# Reading a nanobody interface on a YARHG domain protein

The target is a YARHG domain-containing protein from Methylobacterium, possibly just one domain of it: MAAAASIVLAGTLPALAQSCDELWYQRNLIYKEAGYCFKTANAIRSFGNAGCRFDNQADVPLSARDRAEVDSIRSMERSMRCAP

The starting binder is a nanobody (VHH): QVQLQESGGGLVQAGGSLRLSCAASGGTSSLKTMGWFRQAPGKEREFVAASYLRLPRTYYADSVRGRFTISRDNAKNTVYLEMNSLKPEDTAVYYCAADTRTSLLTIVNGNGEFWGQGTQVTVSS

Predicted structure:
């Protein structure tokens, strides 16, 4: 399932999807909007924790559509060999 | 049902400027992203610019970066595309798109949920 998503985006996308930093940002924005309380300095600096509700990423209530978006972005991060 | 209406297209000489508007109506509280695409005759539709509606983050195609600016007026549920230093290659029908997903990837890839009818921009040399 996840492997099929990686080939759709390479080489035809705007600069947005061409860097690990942008993929990291888009993935974590989904978590920010769902109420995740970030732990790393980079994420706190980028998104802040004001109004966050969930300390555990596993507990964040992502819709099925949001989970699919996160999975697609993680697949792209893996194909680009981005840092975890 | 969300409806998008573009306006502001027209004829302009190379080096000139235009400002496009896209007004969203109906069910708009769920919209999270909006963007602009364009299609020249005989060519595939291509991404131009996108923005979150409630976050200060915008993205541009390389061909327009530095010349075009996307902005928004949330009170009017409207996004704008300011086009400066226009070139004949910018001639196209410009389409507005909108989406309810948090990530911009769907709209940037041309898979936005809602689309306008388009407005013609013609840049003469």
């Amino acid at each position: 399932m996840a492997a099929a998503a990686s080939i759709v985006l390479a080489g035809t996308l705007p600069a947005l999807a061409q860097s690990c930093d942008e993929l990291w940002y888009q993935r974590n924005l989904i978590y920010k909007e769902a109420g995740y309380c970030f732990k790393t300095a980079n994420a706190i600096r980028s998104f802040g924790n004001a109004g966050c509700r969930f300390d555990n990423q596993a507990d964040v209530p992502l819709s099925a559509r949001d989970r699919a978006e996160v999975d697609s972005i993680r697949s792209m991060e893996r194909s680009m060999r981005c840092a975890p | 049902q969300v409806q998008l209406q573009e306006s502001g297209g027209g004829l302009v000489q190379a080096g000139g400027s235009l400002r496009l508007s896209c007004a969203a109506s109906g069910g708009t509280s769920s919209l999270k992203t909006m963007g602009w695409f364009r299609q020249a005759p005989g060519k595939e539709r291509e991404f131009v610019a996108a923005s979150y509606l409630r976050l200060p983050r915008t993205y541009y195609a390389d061909s327009v970066r530095g010349r075009f600016t996307i902005s928004r007026d949330n009170a009017k549920n409207t996004v704008y595309l300011e086009m400066n230093s226009l070139k004949p290659e910018d001639t196209a029908v410009y389409y507005c798109a909108a989406d309810t997903r948090t990530s911009l990837l769907t709209i940037v890839n041309g898979n936005g949920e809602f689309w306008g009818q388009g407005t013609q921009v013609t840049v003469s040399s």

Residues are numbered sequentially along each chain, with no antibody scheme. The target site combines a loop (L13, L16, A17, Q18) with helical surfaces that include acidic E22, E33, D66 and E69, basic R65, polar Y25 and Q26, and nonpolar L29, I30, I73 and M76.

Every structure and effect on binding here is a computed estimate, and none has been measured. Each round mutates the template, the best design so far, beginning with a nanobody that the model cannot place confidently on the target.

## The binder's CDR2 and CDR3 loops

What does Y59H, in CDR2, do? It is predicted to be harmful. Neither version has a reliable pose, so contacts cannot tell us why, and Y59 stays.

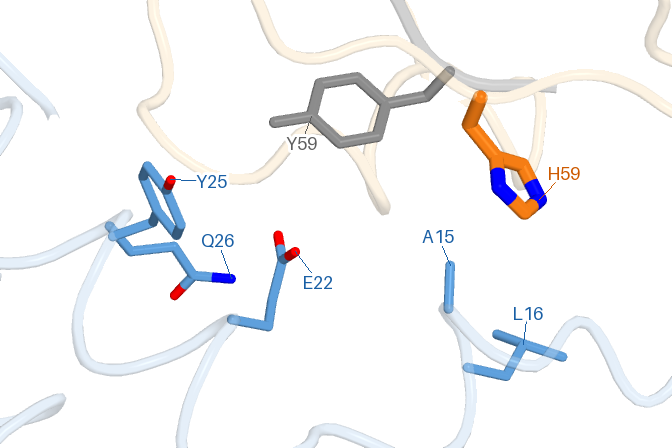
Y59H with target L16, E22, Y25 and Q26; in close-ups the old side chain is gray, the new one orange and the target blue. Here and below, any dashes link polar atoms that lie close in one sampled model; the text goes by what most predictions agree on, which may be fewer bonds.

How do S103L and L104I fare together in CDR3? The pair is predicted to be helpful and enters the template. A confident pose emerges, with binder L103 against target I73 and M76 and its backbone hydrogen-bonded to target E69. Binder I104 rests on target Q26 and bonds to it through the backbone. Replacing a small polar serine with leucine plausibly suits the nonpolar patch, though either mutation could be responsible.

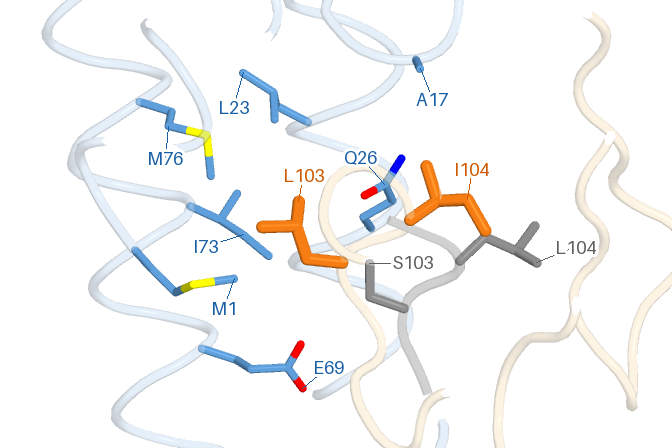
S103L and L104I with target Q26, E69, I73 and M76.

What about E113T, further along CDR3? The prediction is that it is very harmful. Binder E113 forms a salt bridge with target R65, which neutral threonine cannot do, and the model no longer settles on a pose. That charge pair probably helps hold this template in place.

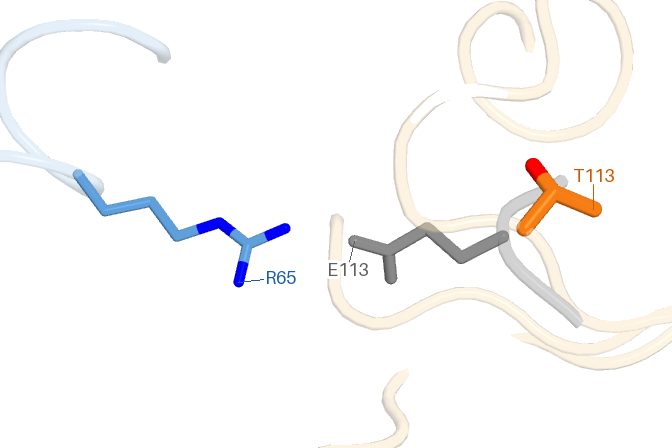
E113T, laid onto the template's pose, with target R65.

How does CDR3 respond to R101L with T102V? Together they are predicted to be harmful. Binder L101 still lies against target E69 and removes a positive charge near target R65. Binder V102 keeps threonine's contacts with target L29 and I30 and its backbone bond to E69, and adds Q26. The pose moves, letting binder R54 pair with target E33. These apparent gains leave the setback unexplained.

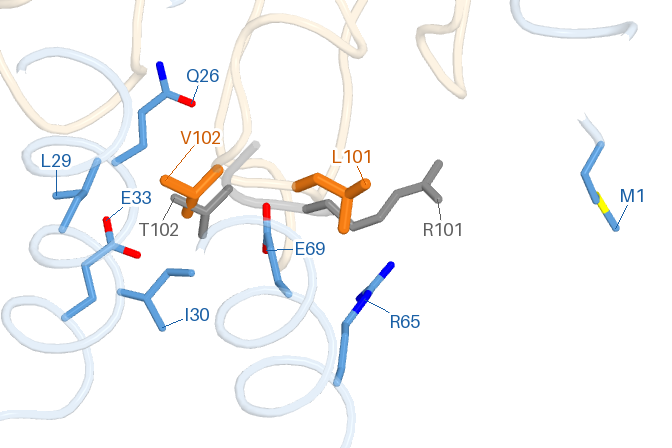
R101L and T102V with target Q26, L29, I30, R65 and E69.

And T102V by itself? This is predicted to be harmful, so T102 stays. Valine again adds a contact with target Q26, but binder F47 leaves target P14 and binder L105 leaves target A17. Exchanging a hydroxyl for a methyl may gain less locally than it costs along the target's loop.

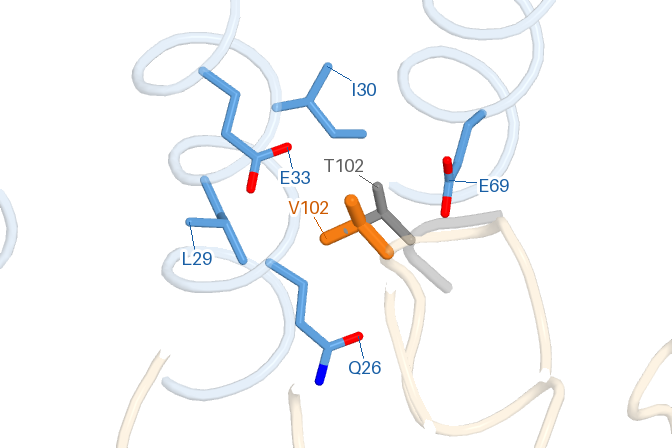
T102V with target Q26, L29, I30 and E69.

## The binder's CDR1 and the acidic surface

What follows from M34V in CDR1? The prediction marks it as harmful, and it is dropped. Neither side chain touches the target consistently, and binder N109 even gains a contact with target L13. This position usually points into a nanobody's core, so a smaller residue might weaken support for the loops.

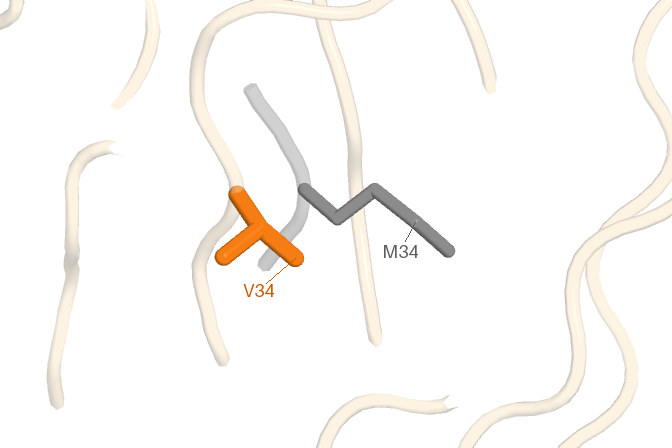
M34V, with no target residue close enough to draw.

What happens when K32R accompanies T102V? The combination is predicted to be helpful, and both are carried forward. Binder K32 forms a salt bridge with target E33, whereas R32, with its broad guanidinium group, reaches both E33 and D66. Binder V102 adds packing on target Q26 and E69. As the pose shifts, binder R54 pairs with target E33, while binder Y59 and L105 lose target A17. Since T102V alone is unfavorable, arginine is the likely source of the gain, on its own or in concert with valine.

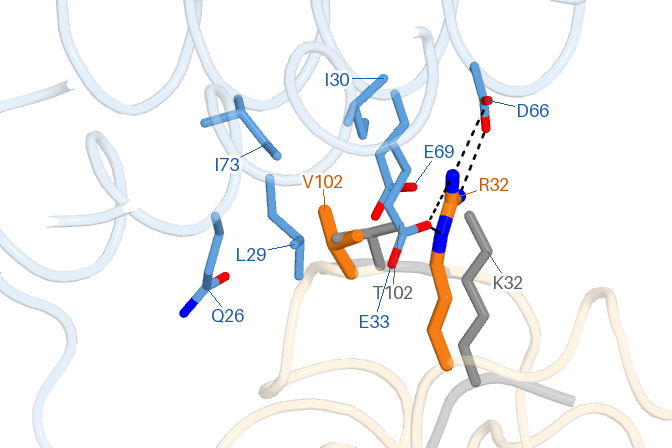
K32R and T102V with target Q26, I30, E33, D66 and E69.

## CDR2 and its neighbors along the helices

Where do Y52I in CDR2 and L103S in CDR3 lead? They are predicted to be harmful and are discarded. Binder position 52 trades target L29 for Q26. Binder S103 keeps the backbone bond to target E69 but no longer reaches M76, and binder L105 loses target Q18. Reduced nonpolar contact is a reasonable explanation, although the two mutations cannot be separated.

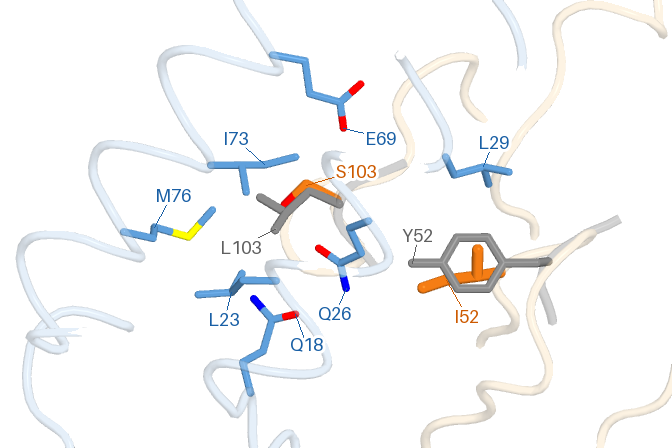
Y52I and L103S with target Q26, L29, E69 and M76.

What is the effect of R54Y in CDR2? It is predicted to be harmful. The salt bridge from binder R54 to target E33 disappears, and tyrosine finds no lasting partner. In the altered pose, binder R32 packs against target E33 but loses its bridge to D66. This acidic surface seems to favor a positive charge over an aromatic ring, and R54 remains.

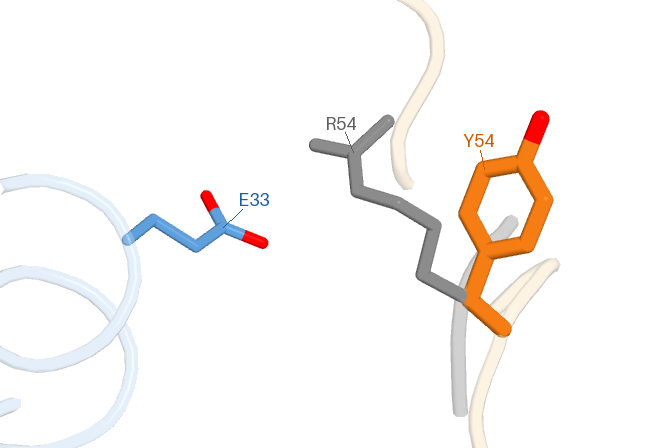
R54Y with target E33.

How do Y52F and V102P fare? The pair is predicted to be very harmful, leaving no dependable pose. In the template, binder Y52 touches target L29, while binder V102 contacts target Q26, L29, I30 and E69 and makes a backbone bond to E69. Proline has no amide hydrogen to donate and restricts the backbone, which makes it a natural suspect. The lost tyrosine hydroxyl could also matter.

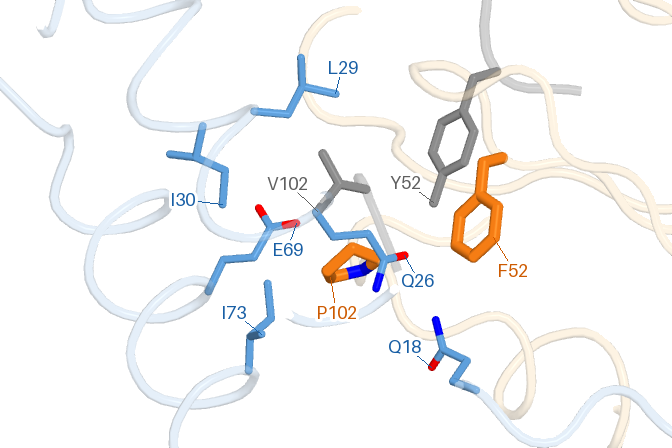
Y52F and V102P with target Q26, L29, I30 and E69.

What comes of R57K in CDR2 with V108M in CDR3? These are predicted to be harmless, with no clear gain, so the template stands. Binder K57 preserves arginine's salt bridge to target E22 and its packing on Y25, suggesting that either positive residue can serve. Binder position 108 exchanges target L16 for L13 and A17. Binder L105 gains target P14 while binder Y59 loses L16, and the trades may simply balance.

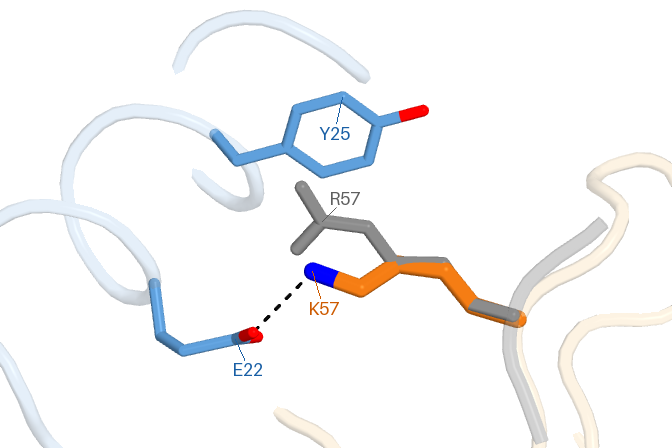
R57K with target E22 and Y25.

What does L55G do to CDR2? It is predicted to be helpful and joins the template. Binder L55 lies against target Y25 and L29, whereas glycine only grazes Y25. The binder repositions: its Y52 gains a hydrogen bond to target E22 and packing on Y25, and its R32 packs on target E33. Meanwhile, binder V102 loses target L29, and binder I104 loses its backbone bond to target Q26. Less bulk or a freer backbone may let the loop sit better, so a side chain that touches the target is not necessarily an asset.

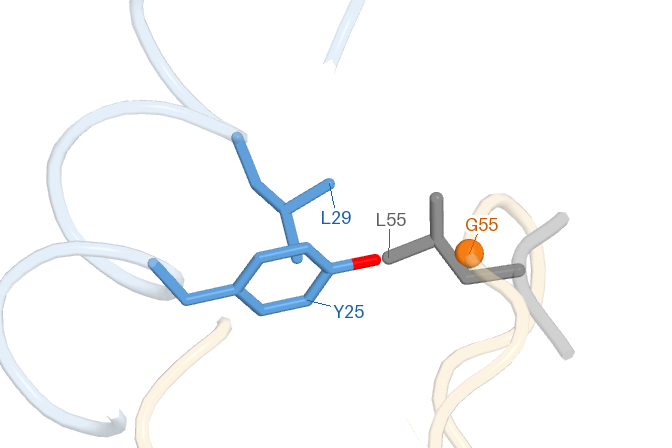
L55G with target Y25 and L29.

## Central CDR3 and the flanking loops

What happens with R101Y and I104T in CDR3? The predicted effect is very harmful, and the pose becomes uncertain. In the template, binder R101 lies against target E69, despite the like charge of target R65 nearby, and binder I104 touches target A17. A rigid ring at 101, a smaller polar residue at 104, or both may disturb this fit.

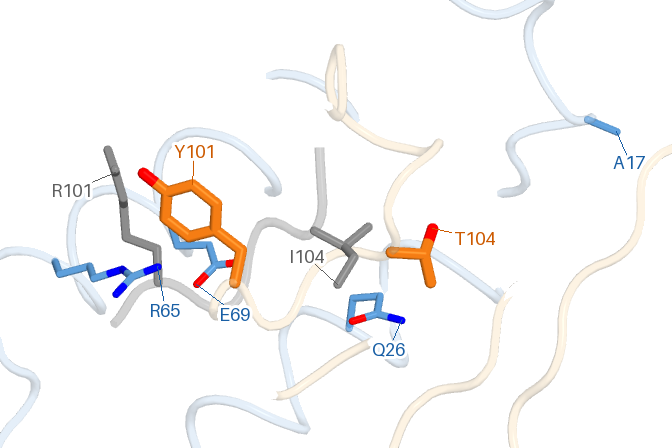
R101Y and I104T with target A17, Q26, R65 and E69.

How about L103I in the same loop? It is predicted to be harmless but no better, so leucine stays. Binder I103 retains the backbone bond to target E69 and the contact with M76, and adds packing on E69 and I73. Elsewhere, binder T100 loses a hydrogen bond to target R65. The patch appears to accept either branched nonpolar residue.

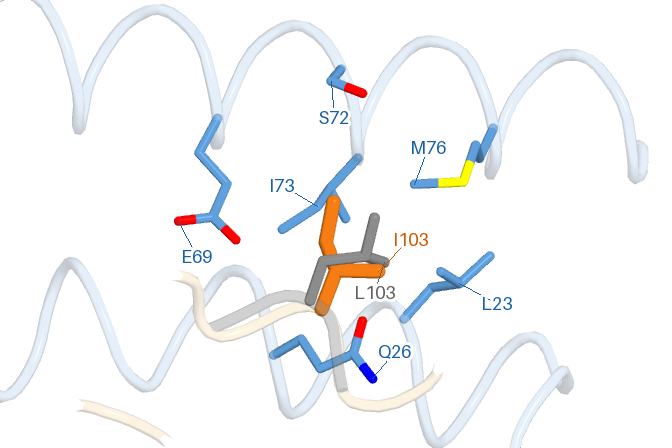
L103I with target E69, I73 and M76.

What do R32K in CDR1 and R101L in CDR3 bring? The prediction calls them harmful, and both arginines are kept. Binder K32 still forms a bridge to target E33, but loses packing there and the bridge to D66. Binder L101 keeps contact with target E69 without the charge conflict at R65, and binder R54 gains packing on target E33. The result fits a preference for arginine at 32, though R101L may share the cost.

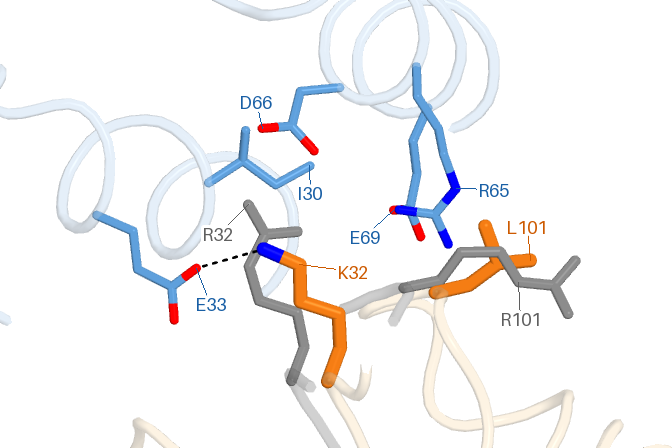
R32K and R101L with target E33, R65, D66 and E69.

How does CDR3 take L103H with L105S? This pairing is predicted to be very harmful. Binder H103 touches target I73 but gives up M76 and the backbone bond to E69. Binder L105 rests on target P14 and Q18, whereas serine merely brushes A17. The pose changes, separating binder R32 from target D66 and binder R101 from target E69. Making both leucines polar probably loosens the loop's hold.

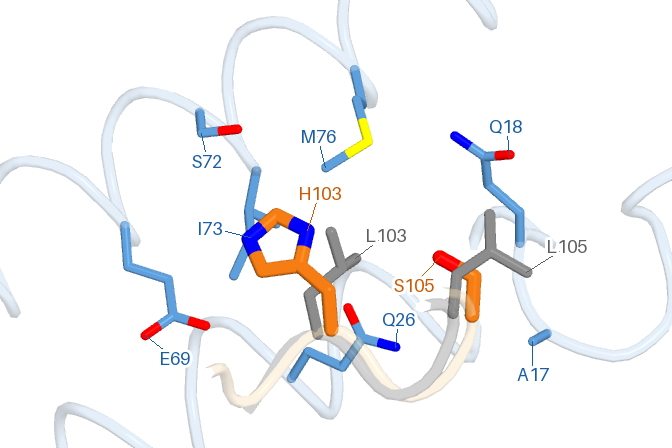
L103H and L105S with target A17, Q18, E69, I73 and M76.

What results from Y52H with L53V in CDR2? They are predicted to be helpful, and both are adopted. Binder H52 keeps packing on target Q26 and L29, but loses tyrosine's hydrogen bonds to E22 and Q26 and its packing on E22 and Y25. Binder position 53 has no consistent target contact either way. Binder I104 regains its backbone bond to target Q26 and packs against it. The smaller ring may leave room for this, although an indirect effect of V53 is also possible.

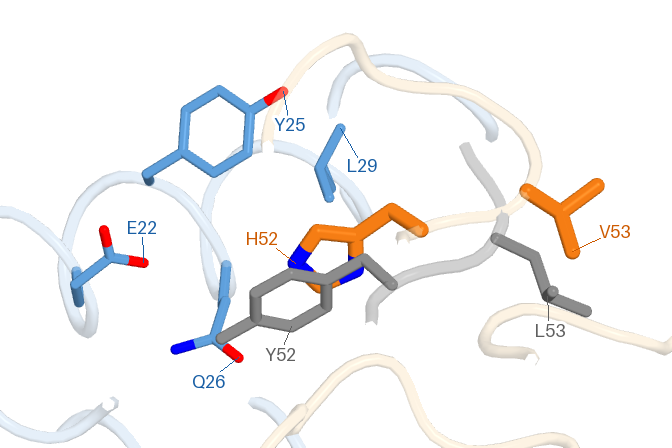
Y52H and L53V with target E22, Y25, Q26 and L29.

## The whole interface

The best design carries K32R, Y52H, L53V, L55G, T102V, S103L and L104I. It has a confident modelled interface and is predicted to be far better than the start.

Its sequence is: QVQLQESGGGLVQAGGSLRLSCAASGGTSSLRTMGWFRQAPGKEREFVAASHVRGPRTYYADSVRGRFTISRDNAKNTVYLEMNSLKPEDTAVYYCAADTRVLILTIVNGNGEFWGQGTQVTVSS

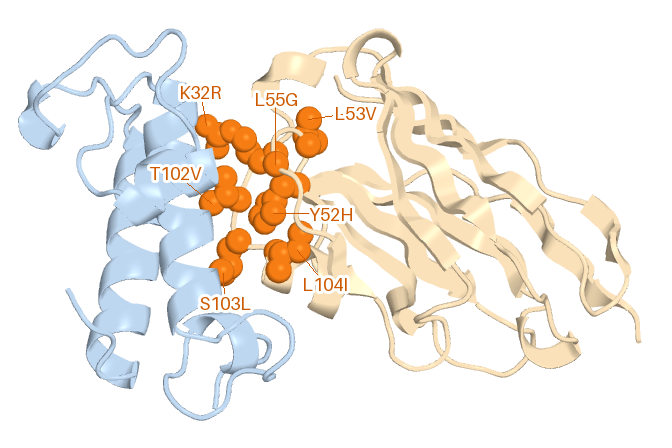
The final complex, with the target pale blue, the binder pale orange and side chains that differ from the start as orange spheres.

The predictions favor positive binder residues facing the target's acids: R32 at E33 and D66, R54 at E33, and R57 at D21 and E22, where lysine also appears tolerated. In the binder's CDR2, they favor glycine at 55, H52 (alongside V53) against target Q26 and L29, and Y59, which hydrogen-bonds to target E22.

In CDR3, they favor a nonpolar run: V102 (given R32) on target Q26 and I30, leucine or isoleucine at 103 on target M76, I104 on target A17 and Q26, and L105 on the target's loop. Backbone bonds from binder 102 and 103 to target E69, and from 104 to target Q26, secure this run, with binder T100 bonding to target R65.

The predictions discourage combinations that put proline or polar residues into that run, or that replace binder R101 despite its like-charged neighbor. They also favor retaining binder M34 and E113, although neither is among the final design's main contacts.